Q: What are the two sequences?

A: The target is an HTH crp-type domain-containing protein from Eubacteriales, possibly just one domain of it: MLTHKIEHMAQKNTRDKLLSYLSMEAEKSGSAEFRIPFNRQQLADYLSVDRSAMSRELSHMKEEGILEYQRNRFRLISPRISS

The starting binder is a nanobody, numbered sequentially along its chain: QVQLQESGGGLVQAGGSLRLSCAASGRTDSINFMGWFRQAPGTEREFVAAITVVFGITYYADSVKGRFTISIDKAKNTVYLQMNSLKPEDTAVYYCAAITRGNRRNEFEYWGQGTQVTVSS

Q: Where is the site?

A: It spans the target's helical residues Leu19, Leu22, Ser23, Ala26, Glu27, Met61 and Glu64, strand residues Leu67 and Leu76, and loop residues Gly65, Ile66 and Ile77 through Ile81. Every structure and outcome here comes from computation rather than laboratory measurement. Each trial mutates the binder and is compared with the baseline, the best design so far.

Q: Would a variant with Phe33Trp in CDR1 and Thr52His in CDR2 bind less well than the baseline?

A: Yes, far less well, by prediction. Phe33 rests against the target's Ile77, Ser78 and Pro79, while Thr52 grazes Ile77 and Pro79. The variant has no reliable placement. Both larger side chains may crowd this loop, but neither can be blamed separately.

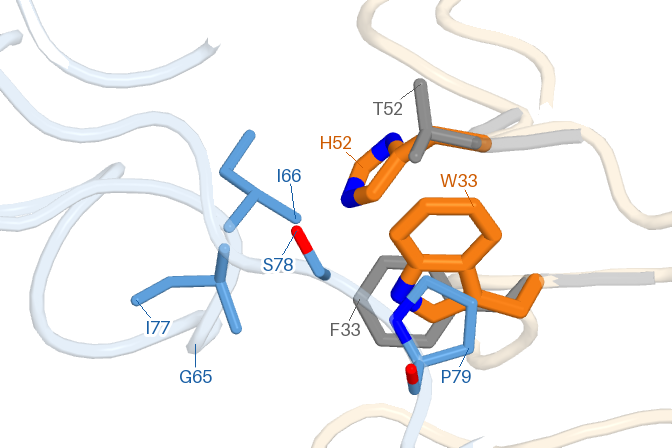
Phe33Trp and Thr52His are overlaid on the baseline pose near target Ile77 to Pro79, with old side chains gray, new ones orange and target residues blue. Throughout, dashed lines are the polar contacts of just the one model drawn; the text counts only contacts that most of the models share.

Q: Up, down or flat: binding after Ile99Phe in CDR3?

A: Sharply down in the prediction. Ile99 lies against the target's Pro79. Aromatic rings often pair well with proline, yet no credible complex emerges, so the ring may not fit these particular surroundings.

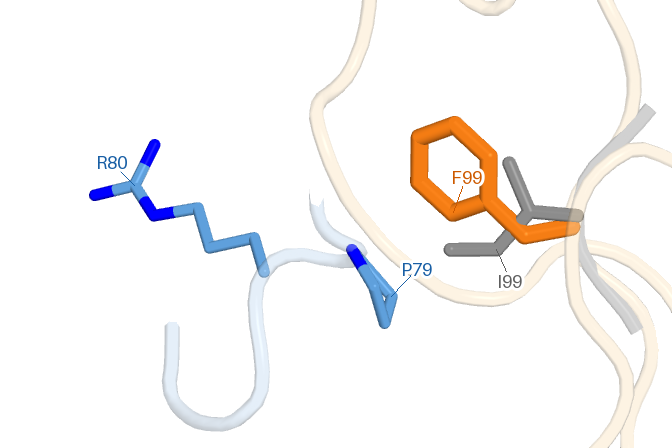
Ile99Phe is overlaid on the baseline pose beside target Pro79 and Arg80.

Q: Do Thr52Ile and Phe55Leu, both in CDR2, make a better or a worse binder?

A: A much worse one, as modelled, with no settled pose. Phe55 covers the target's hydrophobic Leu19, Ile66 and Leu76. Leucine may fill that patch poorly, though replacing Thr52's hydroxyl beside the target loop could also matter.

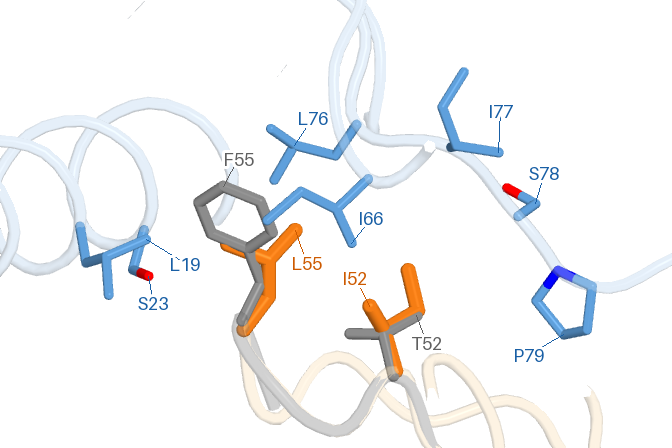
Thr52Ile and Phe55Leu are overlaid on the baseline pose near target Leu19, Ile66, Leu76 and Ile77.

Q: Would Arg101Asp in CDR3 weaken binding?

A: Yes, the predicted loss is large. Arg101 leans on the target's Glu64, and the variant cannot be placed with confidence. Aspartate puts a negative charge near that glutamate, so repulsion is a plausible cause.

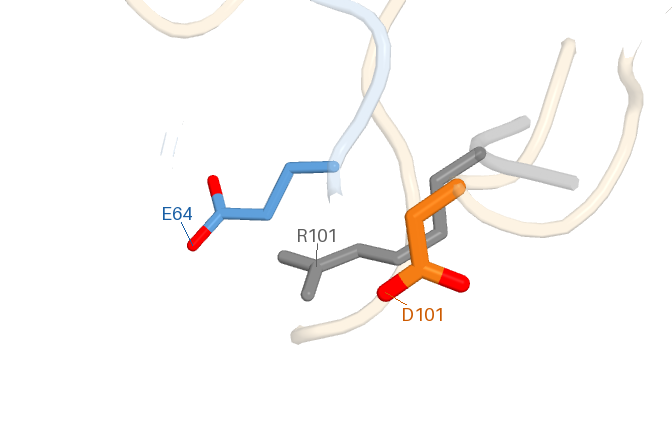
Arg101Asp is shown with target Glu64.

Q: Is binding up, down or flat after Glu107Pro in CDR3?

A: Computed binding is far down, and the pose becomes uncertain. Glu107 lies along the target's Arg80 and forms a salt bridge with it. Proline removes the charge and constrains the backbone, either of which could hurt.

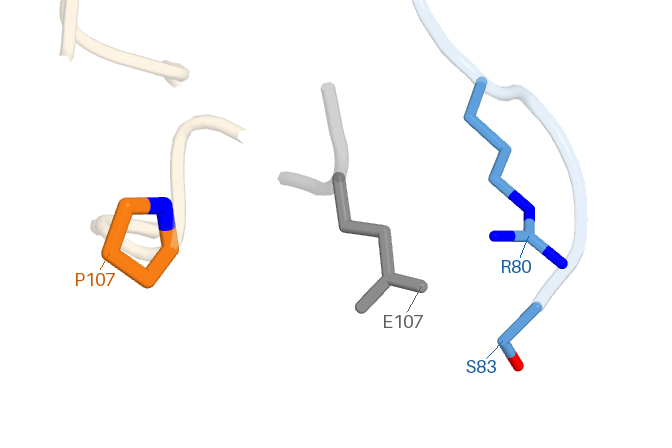
Glu107Pro is overlaid on the baseline pose near target Arg80 and Ser83.

Q: Is the binder better or worse with Phe55Met and Ile99Ser?

A: It is predicted to be much worse, with no dependable pose. Flexible methionine replaces the ring on the target's Leu19, Ile66 and Leu76, and small, polar serine replaces the isoleucine on Pro79. Hydrophobic packing may suffer in both places.

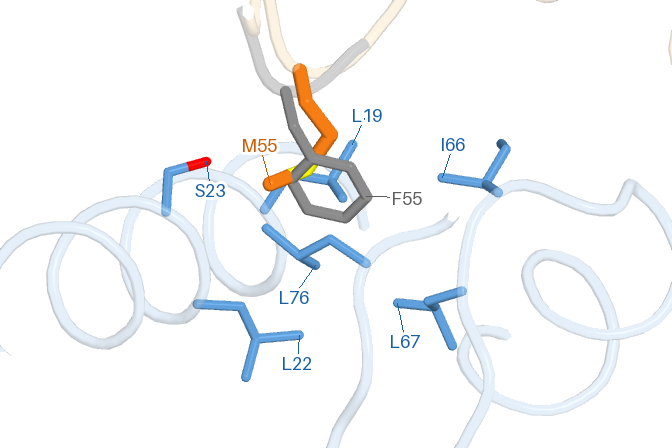
Phe55Met is shown among target Leu19, Leu22, Ile66 and Leu76.

Q: Would Phe55Ser with Ile99Trp bind less well than the baseline?

A: Yes, modelled binding is far weaker, and no convincing complex forms. Serine probably leaves the target's Leu19 patch uncovered, while tryptophan may be too bulky beside Pro79. Their effects cannot be separated.

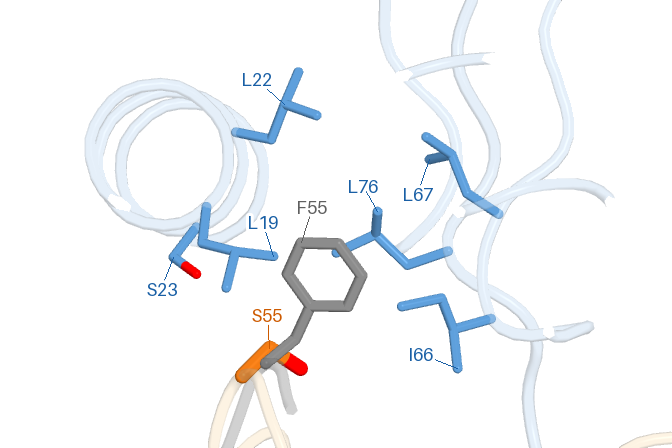
Phe55Ser is overlaid on the baseline pose near target Leu19, Ile66 and Leu76.

Q: Up, down or flat with Thr52Tyr and Glu107Asp?

A: Down, by prediction. Tyr52 meets the target's Ile66 and hydrogen-bonds to its backbone. New hydrogen bonds also link the binder's Phe55 backbone to target Ser23, and its Asn106 to the Ser78 backbone. However, the shorter Asp107 touches Arg80 without a salt bridge. The binder's Asn32 loses both Ile66 and its hydrogen bond to the Glu64 backbone, and Phe33 leaves Ile77. The losses apparently outweigh the gains.

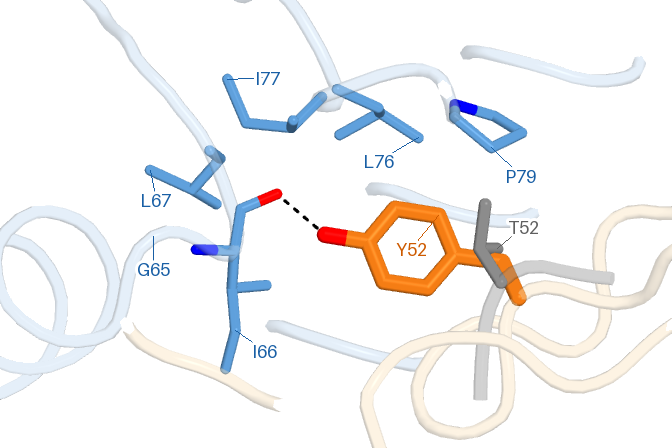
Thr52Tyr is shown with target Ile66, Ile77 and Pro79.

Q: Does Asn106Leu in CDR3 make a better or a worse binder?

A: A better one, as modelled. The backbone hydrogen bond to the target's Arg80 backbone survives, and leucine adds contact with Ile77. That hydrophobic pairing probably explains the gain. Leu106 joins the baseline.

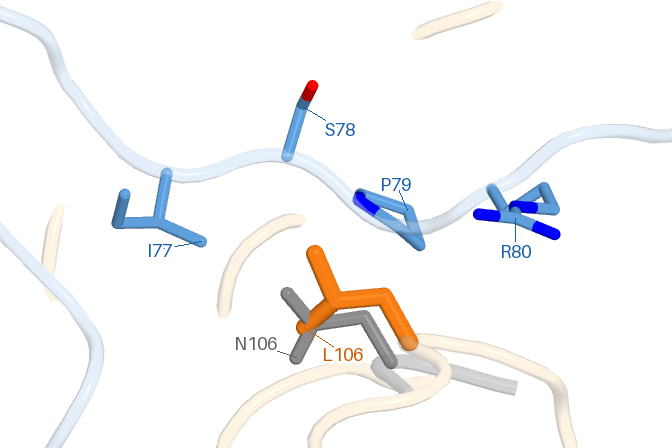
Asn106Leu is shown beside target Ile77 to Arg80.

Q: Would Val54Ile in CDR2 bind less well than this baseline?

A: Yes, predicted binding is weaker. Valine and isoleucine both sit against the target's Leu19 and Ile66, so the contacts do not explain the drop. Val54 stays.

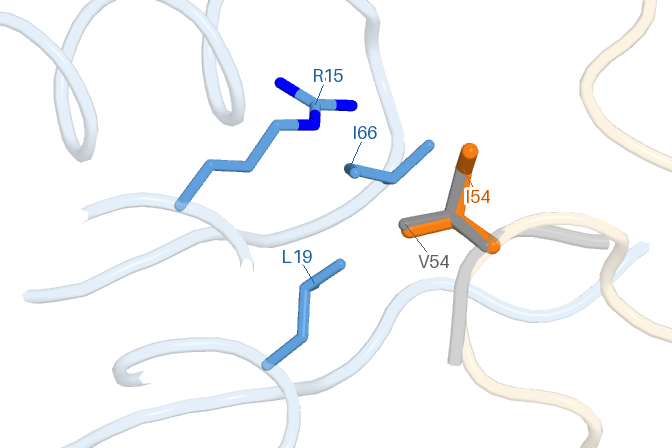
Val54Ile is shown with target Arg15, Leu19 and Ile66.

Q: Which way does binding go with Thr52Asn and Ile99Phe?

A: Up, in the prediction, and both mutations enter the baseline. Asn52 gives up threonine's faint touch on the target loop, and Phe99 takes over the contact with Pro79. The binder's Asn32 loses target Glu64 and Ile66, and Phe33 loses Ile77, so the contacts offer no clear reason for the gain. Ile99Phe fared badly alone, which suggests that Asn52, Leu106 or both change how the ring fits.

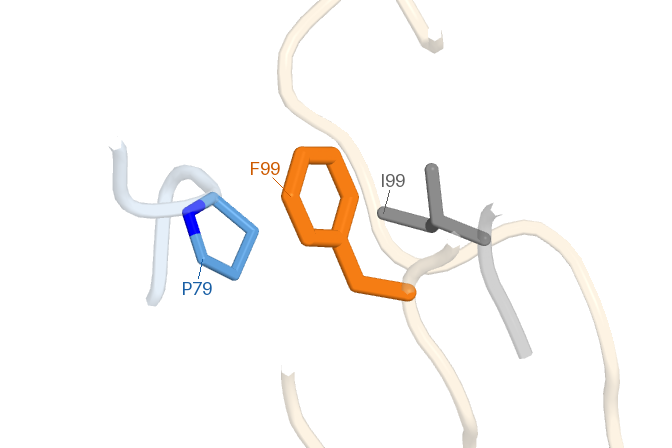
Ile99Phe is shown beside target Pro79.

Q: Is the binder better or worse with Asn52Tyr and Leu106Glu?

A: Far worse, as computed, with no trustworthy pose. In this baseline, Asn52 has no lasting target contact, and Leu106 holds only its backbone bond to the target's Arg80. Tyrosine may crowd the loop, or glutamate may bring charge too near Ile77.

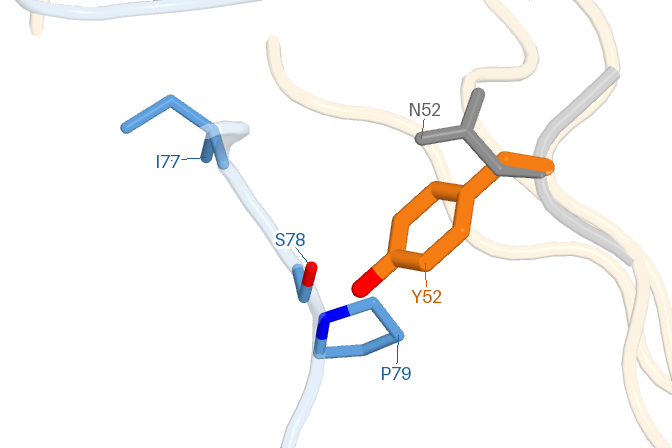
Asn52Tyr is overlaid on the baseline pose near target Ile77 to Pro79.

Q: Would Val54Ile with Arg101Leu weaken binding?

A: No, it is predicted to strengthen it, and both are kept. Val54 now touches only the target's Ile66, whereas Ile54 also reaches Leu19. Leu101 trades arginine's contact with Glu64 for one with Ile66. The binder's Asn32 gains a hydrogen bond to the target's Ile77 backbone, and Phe99 adds contact with Ser78. Fuller hydrophobic cover around Ile66 may help, but neither mutation earns sole credit, especially as Val54Ile alone hurt an earlier baseline.

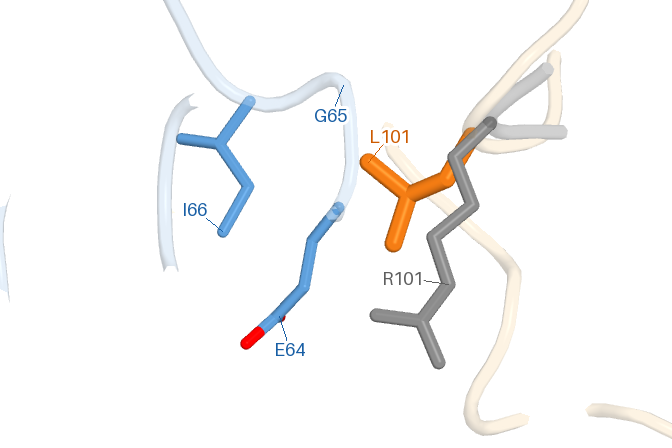
Arg101Leu is shown with target Glu64, Gly65 and Ile66.

Q: Up, down or flat after Arg105Ser in CDR3?

A: Essentially flat, as modelled. Either residue hydrogen-bonds to the target's Arg80 through its own backbone, so the side chain seems to matter little. The baseline keeps Arg105.

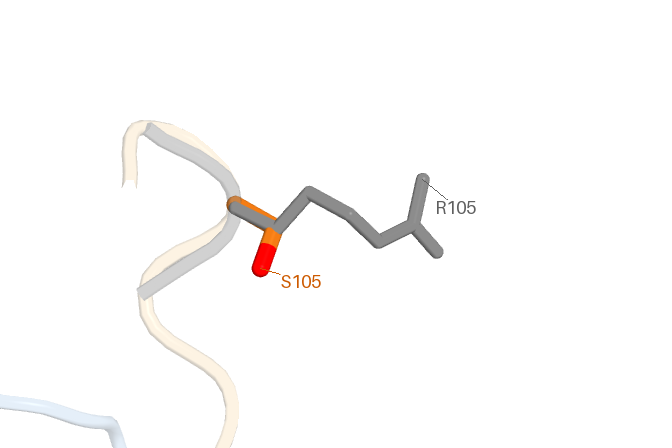
Arg105Ser is shown with no target residue close enough to draw.

Q: Does Glu107Lys make a better or a worse binder?

A: A much worse one, by prediction, without a reliable pose. Glu107's salt bridge partner is the target's Arg80, and lysine would turn that attraction into repulsion. The proline and aspartate variants also fit a preference for glutamate here.

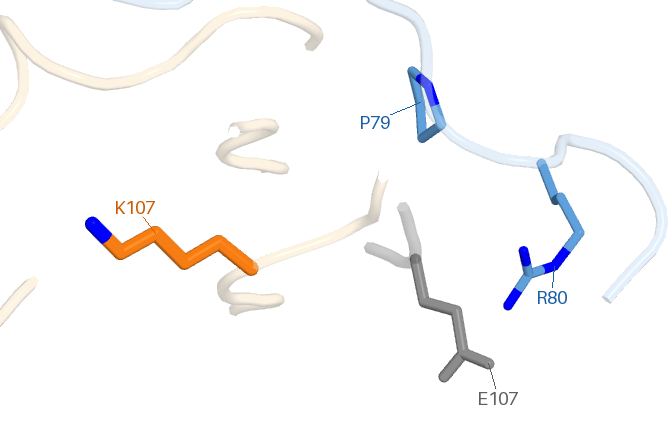
Glu107Lys is overlaid on the baseline pose near target Pro79 and Arg80.

Q: Would Asn32Leu in CDR1 with Phe99Ile bind less well than the baseline?

A: Yes, the computed drop is large. Leu32 cannot make asparagine's side-chain hydrogen bonds, loses the link to the target's Ile77 backbone, and only brushes Ile66 and Ile77. Ile99 keeps just Pro79, where phenylalanine spans Ile77 to Pro79. The binder's Phe33 and Asn52 pick up Ile77, and Tyr59 picks up Pro79, but its Ile54, Ile57 and Leu101 lose target Leu19, Glu27 and Ile66, respectively. The pair seems to loosen the grip on the helix side of the site.

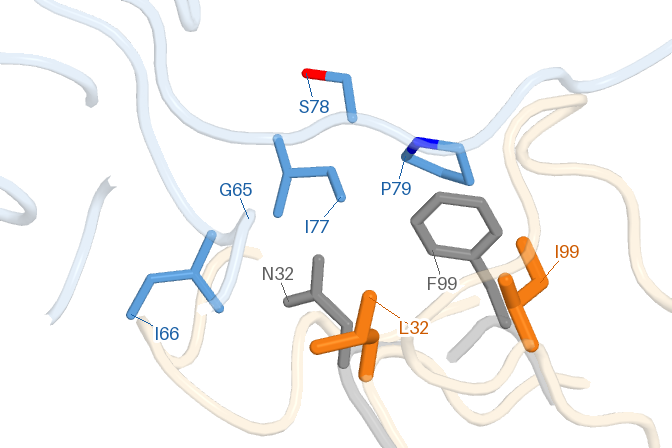
Asn32Leu and Phe99Ile are shown with target Ile66 and Ile77 to Pro79.

Q: Is binding up, down or flat with Phe33Leu?

A: Steeply down in the prediction, and the pose is unresolved. Phe33 lies against the target's Ser78 and Pro79. Leucine is also hydrophobic, so the ring's size and flat face probably matter.

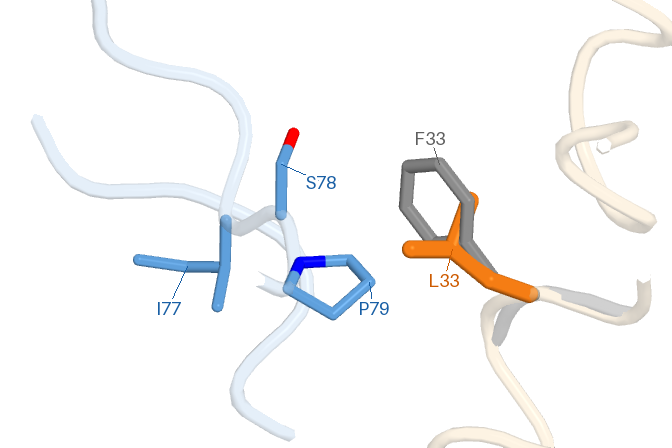
Phe33Leu is overlaid on the baseline pose beside target Ile77 to Pro79.

Q: Which design is best overall?

A: The one carrying Thr52Asn, Val54Ile, Ile99Phe, Arg101Leu and Asn106Leu. It is predicted to bind far better than the start, with a confidently modelled interface: QVQLQESGGGLVQAGGSLRLSCAASGRTDSINFMGWFRQAPGTEREFVAAINVIFGITYYADSVKGRFTISIDKAKNTVYLQMNSLKPEDTAVYYCAAFTLGNRRLEFEYWGQGTQVTVSS

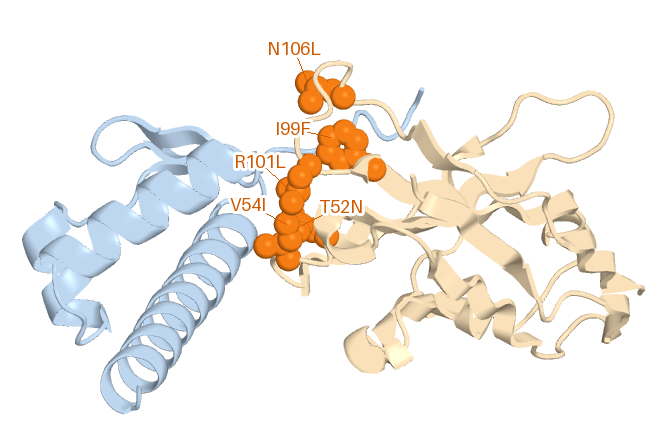
The whole final complex shows the target in pale blue, the binder in pale orange and the mutated side chains as orange spheres.

Q: What does this target want from a binder?

A: The predictions favor hydrophobic cover over two areas. On the target's patch around Leu19 and Ile66, the binder places Ile54, Leu101 and Phe55, which also reaches Leu22, Ser23 and Leu76. Every replacement of Phe55 fares badly, though always alongside another mutation. Along the target's Ile77 to Ile81 loop, aromatic side chains are favored: Phe33, Phe99 and Phe108 meet Pro79, while framework Phe47 and CDR2's Tyr59 meet Ile81.

Polar contacts complete the fit. The binder's Asn32 bonds to the target's Ile77 backbone, and Glu107 and the backbones of residues 105 and 106 hold Arg80. Leucine is favored over asparagine at 106, while 105 tolerates serine.

The predictions argue against losing the glutamate at 107, putting aspartate at 101 or shrinking Phe33. Bulky residues at 52 appear only in weaker pairs. Phe99 and Ile54 each hurt alone in earlier baselines, so the predictions favor them only together with the mutations that accompany them in the final design.